Variants of a minibinder against a DinB-like domain-containing protein

The target was a DinB-like domain-containing protein from Acidobacteriota.

Target sequence: MDEGALFLKLWEKEAAATRKVLSRIPEGSDYRPDPKSRTAREIAWLIVREEIALGEGLRKGVMEWTEVPAPATMKEVLDAYDRNHDQVTEQFRGLDAARWQTRVPFMYGGQQVMNETASDNGFGFLLDIIHHRGQLSTYLRPMGAKVPQIYGPSADEPM

Starting binder sequence: MTLLEKLRAYTDDPKEQLRLAAEELAEVKRNMGGSAEDEAKLQDVLKAIAQLFKEHDELDSAPVINAIFYN

Here is the predicted structure of the unmutated complex.
Amino acid sequence: MDEGALFLKLWEKEAAATRKVLSRIPEGSDYRPDPKSRTAREIAWLIVREEIALGEGLRKGVMEWTEVPAPATMKEVLDAYDRNHDQVTEQFRGLDAARWQTRVPFMYGGQQVMNETASDNGFGFLLDIIHHRGQLSTYLRPMGAKVPQIYGPSADEPM
Amino acid sequence: MTLLEKLRAYTDDPKEQLRLAAEELAEVKRNMGGSAEDEAKLQDVLKAIAQLFKEHDELDSAPVINAIFYN
């Protein structure tokens, strides 16, 4: 299985779990476990930005990262996720196998700060999204929300 | 004095230079208030990271990824 095909299989497999976790974040919460931590809303927004940046970056052949403040509400964050996720998935489908082996410069503040392959950017972002989804899951109960089933039952959703 | 100049004075190990630059990136991002001074600090760090990868393209990007996305 070529790397692009494997990436897309995992990307699509993980999406429902990611969306479930995002949907559980209570509106109006500014919860963070520590002053050095991001809020749940900020982490959720990071996931949205990562998906958009990755899809456009692999399509264009250049990753661009910009600091964009989170929208004021979780409704806005979740709406942005929903508006963009399918387009991002289609951007990956549009890449032929050879593109996944090309280097994609990563630009931040006008500086090239990395130059990984499309494949490395893809799997790196996917793993980062899953990591942050895991962080968000641990935020849910302190915020008074329920942890959804991810890969199987949770204490809040046994079946 | 630029961040890269300070790092080169501190150590000659480019892996350590990158690790320290990434730590500074995380600190700058945590403390940004949007001022011109904050932007200048960010640019100084990003230039150091860019130059380190230009000189040592074998360096692991994980510290930079961590600084951008985890901290």
């Amino acid at each position: 299985m070529d790397e692009g095909a494997l990436f897309l299989k995992l990307w699509e497999k993980e999406a429902a779990a990611t969306r479930k976790v995002l949907s559980r974040i209570p509106e109006g919460s500014d919860y963070r476990p520590d002053p050095k931590s991001r809020t749940a809303r900020e982490i959720a927004w990071l996931i949205v930005r990562e998906e958009i940046a990755l899809g456009e970056g692999l399509r264009k052949g250049v990753m661009e990262w910009t600091e964009v403040p989170a929208p004021a509400t979780m409704k806005e964050v979740l709406d942005a996720y929903d508006r963009n996720h399918d387009q991002v998935t289609e951007q990956f489908r549009g890449l032929d196998a050879a593109r996944w082996q090309t280097r994609v410069p990563f630009m931040y503040g006008g500086q090239q700060v990395m130059n990984e392959t499309a494949s490395d950017n893809g799997f790196g972002f996917l793993l980062d999204i899953i990591h942050h989804r895991g962080q968000l899951s641990t935020y849910l109960r302190p915020m008074g929300a329920k942890v959804p089933q991810i890969y199987g039952p949770s204490a809040d959703e046994p079946m | 004095m630029t961040l890269l100049e300070k790092l080169r004075a501190y150590t000659d190990d480019p892996k350590e230079q990158l690790r320290l630059a990434a730590e500074e990136l995380a600190e700058v991002k945590r403390n940004m208030g949007g001022s011109a001074e904050d932007e200048a600090k960010l640019q100084d760090v990003l230039k150091a990271i860019a130059q380190l990868f230009k000189e040592h393209d074998e360096l692991d990007s994980a510290p930079v990824i961590n600084a951008i996305f985890y901290n």

All structures and outcomes here were computed, and none was tested by experiment.

The first mutant changed binder Ala50 to Ser and His56 to Asn. Ala50, in helix 3, grazed target Gln111 and Gln112, while His56, in a loop, had no lasting contact. With these edits, predicted association seemed to hold. Ser50 hydrogen-bonded to the backbone of target Gln112 without evident benefit, and Asn56 stayed clear. The starting design remained the incumbent, the best so far and the parent of the next mutant.

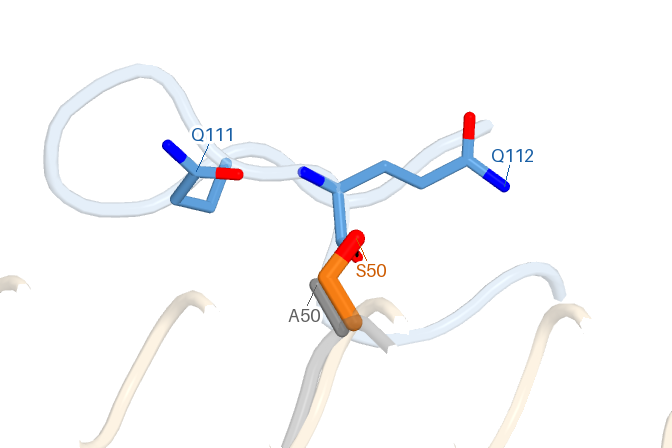
Ala50 to Ser, with the old side chain gray, the new one orange, and target Gln111 and Gln112 blue. Dashes in these pictures mark polar contacts in a single prediction; the text counts only contacts that most of the models share.

The next mutant changed the same lightly engaged Ala50 to Gly. The computed verdict was an impaired binder. Gly50 brushed only target Gln112, and binder Tyr70 stopped packing against target Asp128. Glycine's flexibility may have loosened the helix.

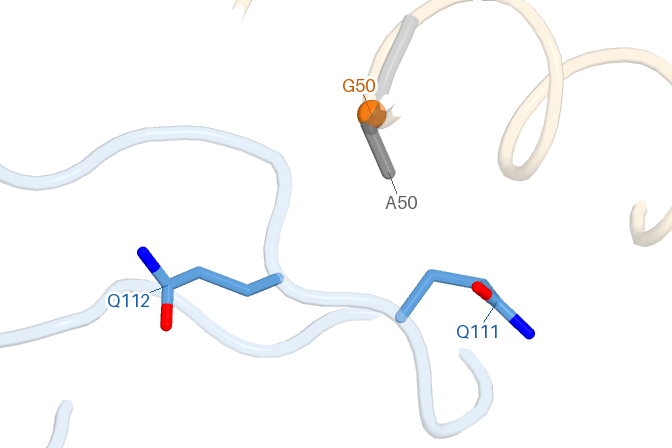
Ala50 to Gly, beside target Gln111 and Gln112.

Gln43 to Val replaced a helix 3 residue that hydrogen-bonded to the backbone of target Gly109. Predicted binding strength was lower than for the incumbent. Val43 found no steady partner, and its short, nonpolar side chain could not supply that bond, which probably explained the loss.

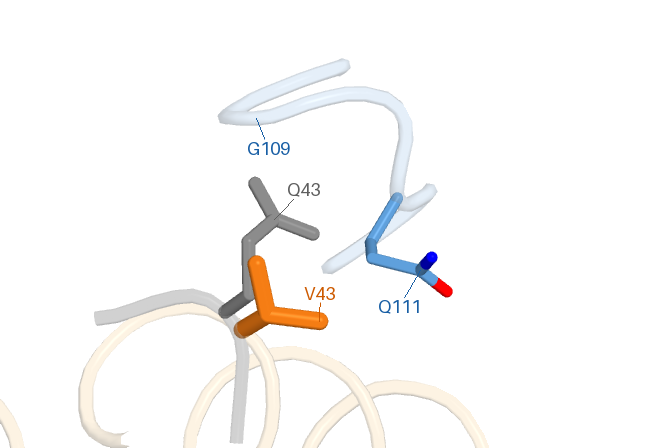
Gln43 to Val, near target Gly109 and Gln111.

Lys29 to Arg came with Tyr70 to Gly. Lys29, in helix 2, formed a salt bridge with target Glu67. Tyr70, in the binder's tail, lay against target Asp128, His131 and His132 and hydrogen-bonded to the aspartate. The pair was predicted to make a better binder, and this mutant became the incumbent. Arg29 kept the bridge and added a hydrogen bond to target Tyr108, despite lying near the like-charged target Arg38. The Gly70 backbone bonded to that arginine, and binder Asn71 to target Gln135. Either arginine's extra bonding capacity or a more flexible tail could have been responsible.

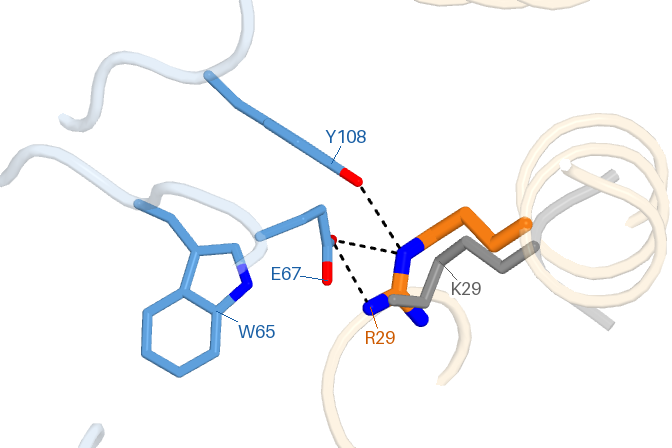
Lys29 to Arg, with target Trp65, Glu67 and Tyr108.

Phe53 to Met replaced a helix 3 ring that rested on target Val113. The modelled effect on binding was favorable, and the edit was carried forward. Met53 only skimmed the valine, but binder Asn71 gained packing against target Ser37 and Gln135 and a hydrogen bond to the backbone of target Arg38. A slimmer side chain may have let the binder settle differently.

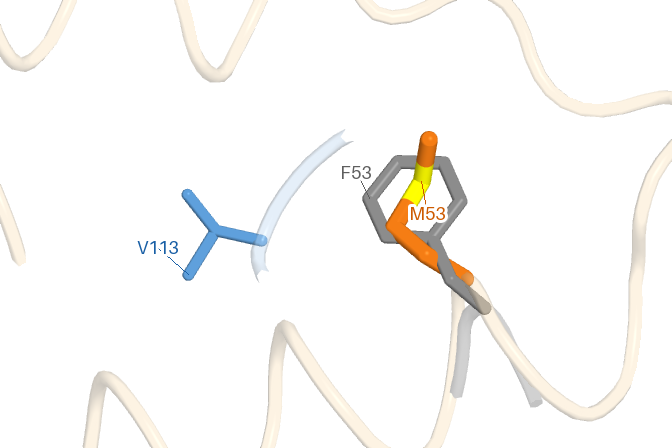
Phe53 to Met, beside target Val113.

The next mutant returned Arg29 to Lys and changed Leu59 to Asp. In this incumbent, Arg29 was simply close to target Arg38, and Leu59, in a loop, had no stable target contact. With these edits, predicted association deteriorated sharply. Lys29 bridged to target Glu67, but the binder shifted and its Asn71 lost the recently gained contacts. A charge at position 59 might have disturbed the binder's fold, though neither edit was tested alone.

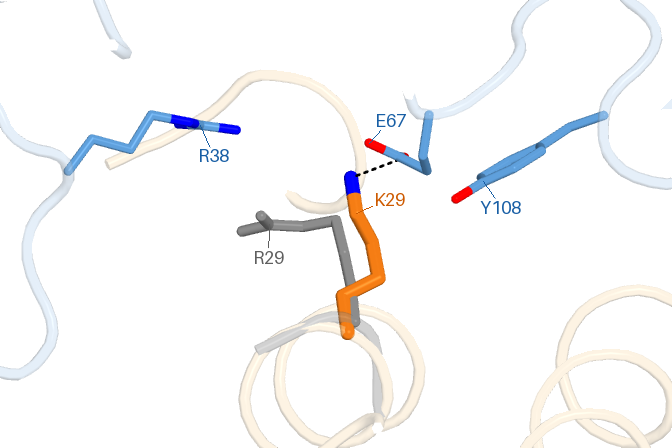
Arg29 to Lys, with target Arg38, Glu67 and Tyr108.

Ile49 to Trp and Met53 to Trp enlarged two helix 3 residues that met target Val113, the methionine only lightly. The computed verdict was a severely impaired binder. Trp49 lay on that valine and bonded to its backbone, and Trp53 spread across target Gln112 through Asn115. However, binder Val64 lost target Val113, and binder Ile68 lost target Phe106. The bulky rings may have won their contacts at the expense of helix 4.

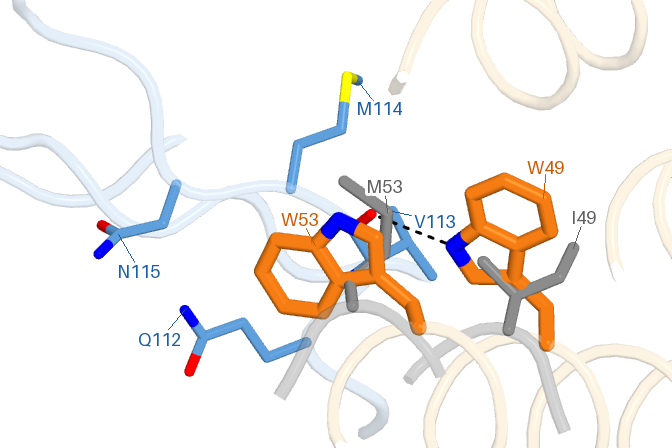
Met53 to Trp and Ile49 to Trp, along target Gln112, Val113, Met114 and Asn115.

Ala50 to Asn revisited the position that grazed target Gln111 and Gln112. Predicted binding strength was far below the incumbent's. Asn50 pressed against Gln112 and bonded to its backbone, but binder Val64 lost target Met114, and binder Asn71 lost contacts with target Gln135 and Tyr139. Since serine had made a similar bond harmlessly, asparagine was probably too large.

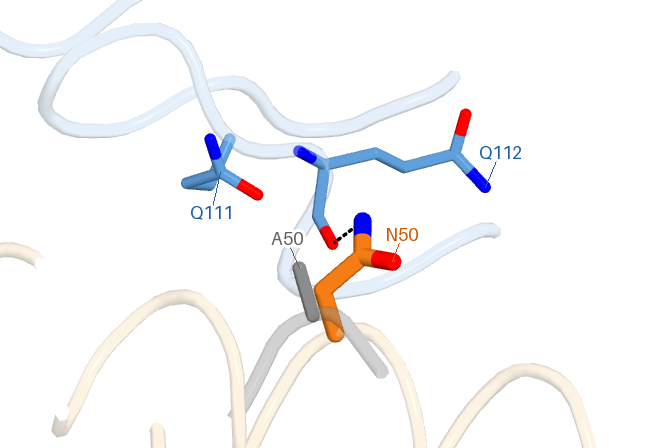
Ala50 to Asn, beside target Gln111 and Gln112.

Ile49 to Met was paired with Phe69 to His. Ile49 rested on target Val113. Phe69, in helix 4, nestled among target Glu50, Trp65, Phe106 and Phe125, with its backbone bonded to target Arg38 and His132. The pair was predicted to leave a much poorer binder. Met49 lost the valine, His69 gave up Phe106 while hydrogen-bonding to target Glu50 and Asp128, and the binder moved. The polar bonds apparently did not repay the lost nonpolar packing.

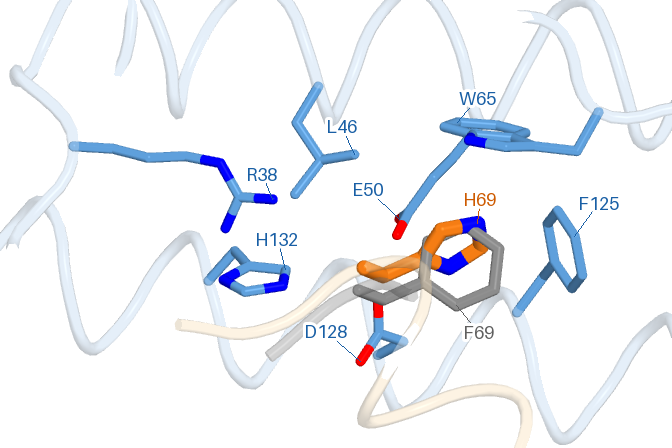
Phe69 to His, among target Leu46, Glu50, Trp65, Phe125 and Asp128.

Another mutant combined binder Leu46 to Trp with Phe69 to Arg. The leucine, in helix 3, lay against target Tyr108 and Gln111, while the phenylalanine occupied its largely aromatic pocket. The modelled effect on binding was strongly detrimental. The binder could not be placed reliably, so no new contacts could be read. Added bulk at position 46, a charge in the pocket, or both were plausible causes.

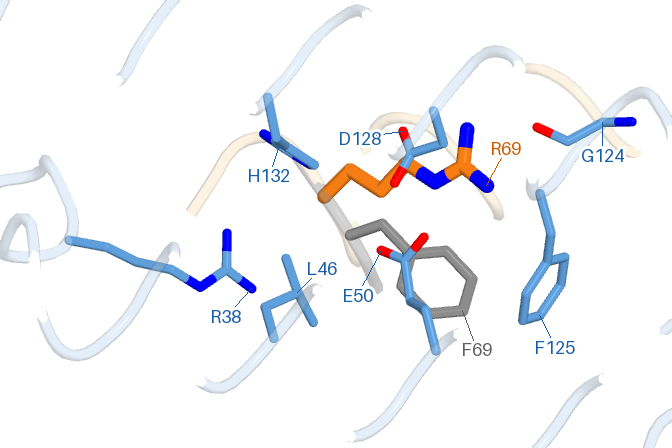
Phe69 to Arg, laid onto the incumbent's pose, near target Glu50, Phe125 and Asp128.

Phe69 to His was then made alone, replacing the ring held by target Glu50, Trp65, Phe106 and Phe125. With this edit, predicted association seemed to deteriorate. His69 again bonded to Glu50 and missed Phe106, suggesting that the pocket preferred a larger, nonpolar ring. The loss was smaller than when Met49 was also present, so that edit had probably done harm of its own.

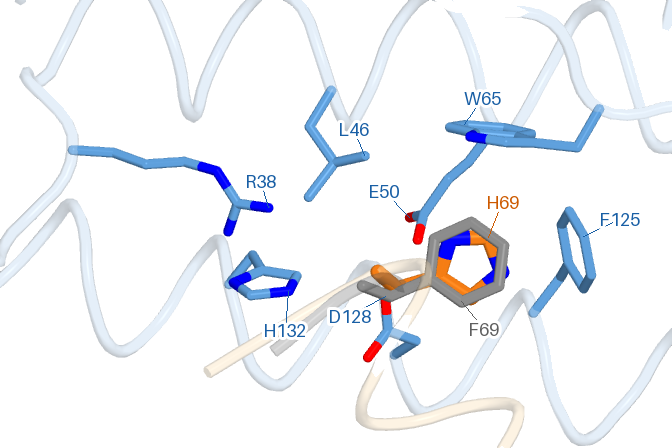
Phe69 to His, with target Arg38, Glu50, Trp65, Phe125 and His132.

Ile49 to Thr put a smaller, more polar residue at the contact with target Val113. The computed verdict was an equivalent binder, and the incumbent stood. Thr49 still rested on the valine. Threonine branches near the backbone as isoleucine does, which may have preserved the fit.

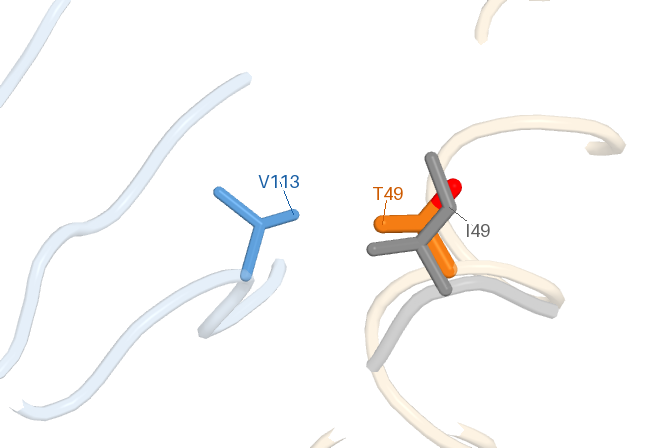
Ile49 to Thr, beside target Val113.

Asn71 to Gln lengthened the binder's terminal residue, which touched target Ser37 and Gln135 and hydrogen-bonded to target Tyr139 and the Arg38 backbone. Predicted binding strength seemed level with the incumbent's, and the edit was not kept. Gln71 merely brushed those residues, suggesting that the terminal side chain's contacts counted for little.

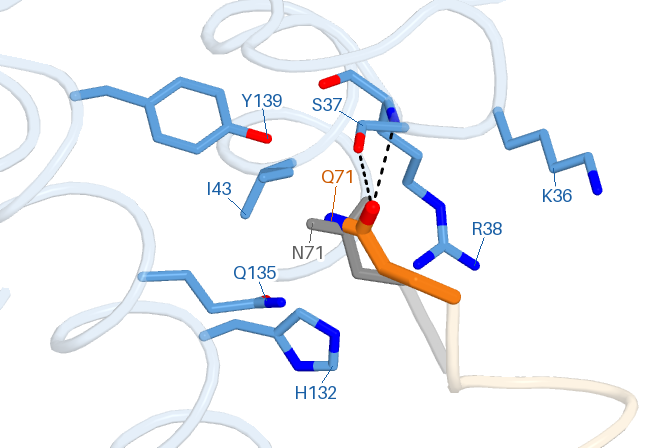
Asn71 to Gln, near target Ser37, Arg38, Gln135 and Tyr139.

Binder Leu46 to Pro altered the helix 3 contact with target Tyr108 and Gln111. It was predicted to leave a poorer binder than the incumbent. Pro46 kept both partners, but binder Gln43 lost its bond to target Gly109. Proline lacks the amide hydrogen that helices rely on and may have distorted this one, a cost that new helix 2 contacts did not offset.

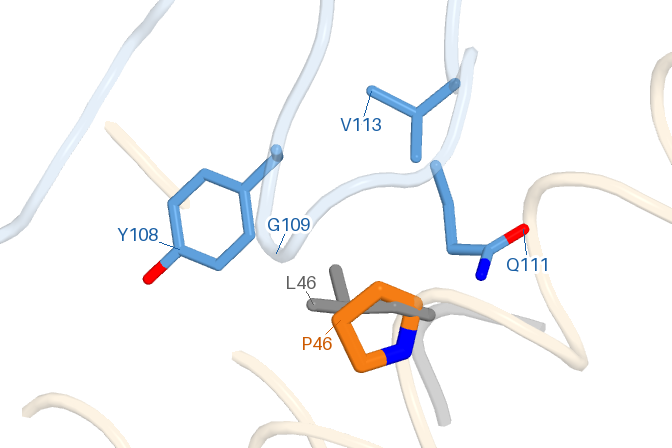
Binder Leu46 to Pro, with target Tyr108, Gly109, Gln111 and Val113.

Arg29 to Trp and Phe69 to Gly changed, respectively, the residue near target Arg38 and the ring in the aromatic pocket. The modelled effect on binding was severely detrimental. No trustworthy bound arrangement emerged. Emptying the pocket was a likely cause, given the histidine result, but the tryptophan's share could not be separated.

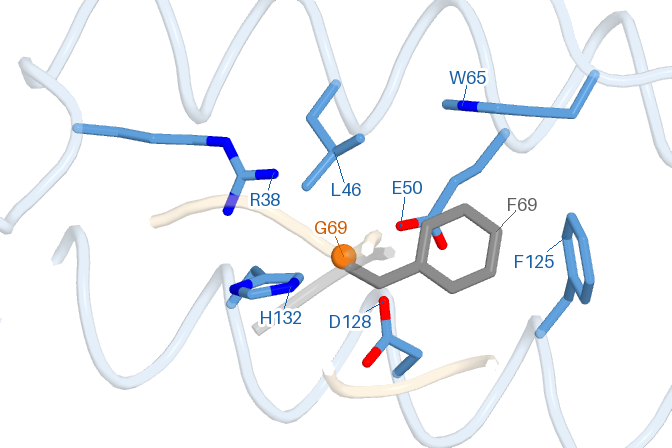
Phe69 to Gly, laid onto the incumbent's pose, among target Glu50, Trp65 and Phe125.

Ile65 to Phe enlarged a helix 4 residue that leaned on target Met114. With this edit, predicted association seemed to improve, and the mutant became the incumbent. Phe65 kept the methionine and reached target Phe125 and Asp128. The ring probably extended the packed surface around binder Phe69, outweighing the loss of some contacts with target Ser37 and Arg38.

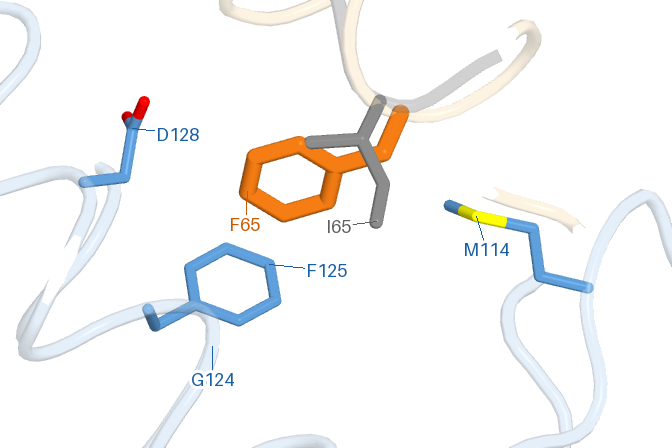
Ile65 to Phe, with target Met114, Gly124, Phe125 and Asp128.

Binder Leu46 to Tyr came with Ile68 to Leu. Leu46 lay against target Tyr108 and Gln111. Ile68, in helix 4, met target Trp65, Phe106 and Tyr108, and its backbone bonded to target Arg38. The computed verdict was a greatly impaired binder. Tyr46 added contact with target Gly109, while Leu68 lost both Trp65 and the backbone bond. Leucine's different branching may have fitted poorly, although the tyrosine's bulk could also have been responsible.

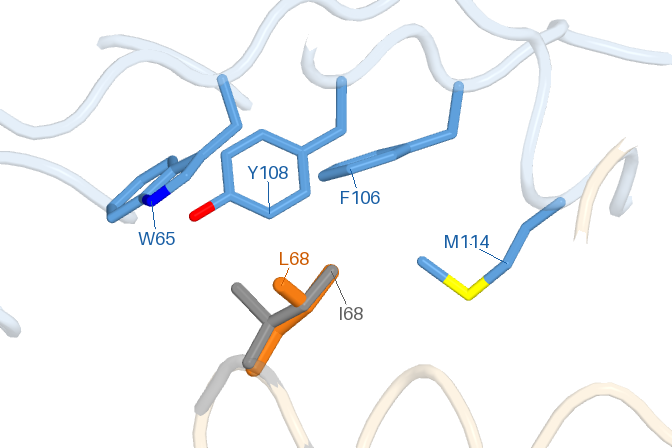
Ile68 to Leu, with target Trp65, Phe106, Tyr108 and Met114.

The best design of the series carried Lys29 to Arg, Phe53 to Met, Ile65 to Phe and Tyr70 to Gly, and was predicted to bind far better than the start.

Final binder sequence: MTLLEKLRAYTDDPKEQLRLAAEELAEVRRNMGGSAEDEAKLQDVLKAIAQLMKEHDELDSAPVFNAIFGN

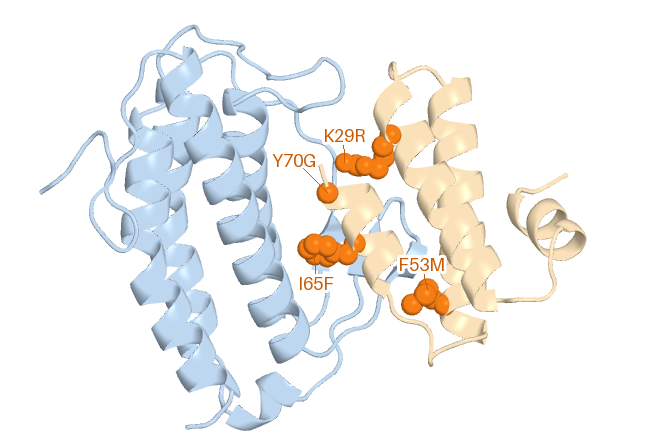
The final complex, with the target pale blue, the binder pale orange and side chains that differ from the start as orange spheres.

The predictions favored a nonpolar face on binder helix 4, with Val64, Phe65, Ile68 and Phe69 covering target Trp65, Phe106, Tyr108, Val113, Met114 and Phe125. On binder helix 3, they favored Gln43 for its bond to the target backbone, leucine at 46, and modest side chains beyond: isoleucine or threonine at 49, alanine or serine at 50, and methionine over phenylalanine at 53. Binder Arg29, reaching target Glu67 and Tyr108, and Gly70 were favored as a pair.

The predictions argued against replacing binder Phe69, placing proline at 46 or glycine at 50, and crowding helix 3 with larger residues. New hydrogen bonds did not rescue mutants that gave up nonpolar packing on helix 4.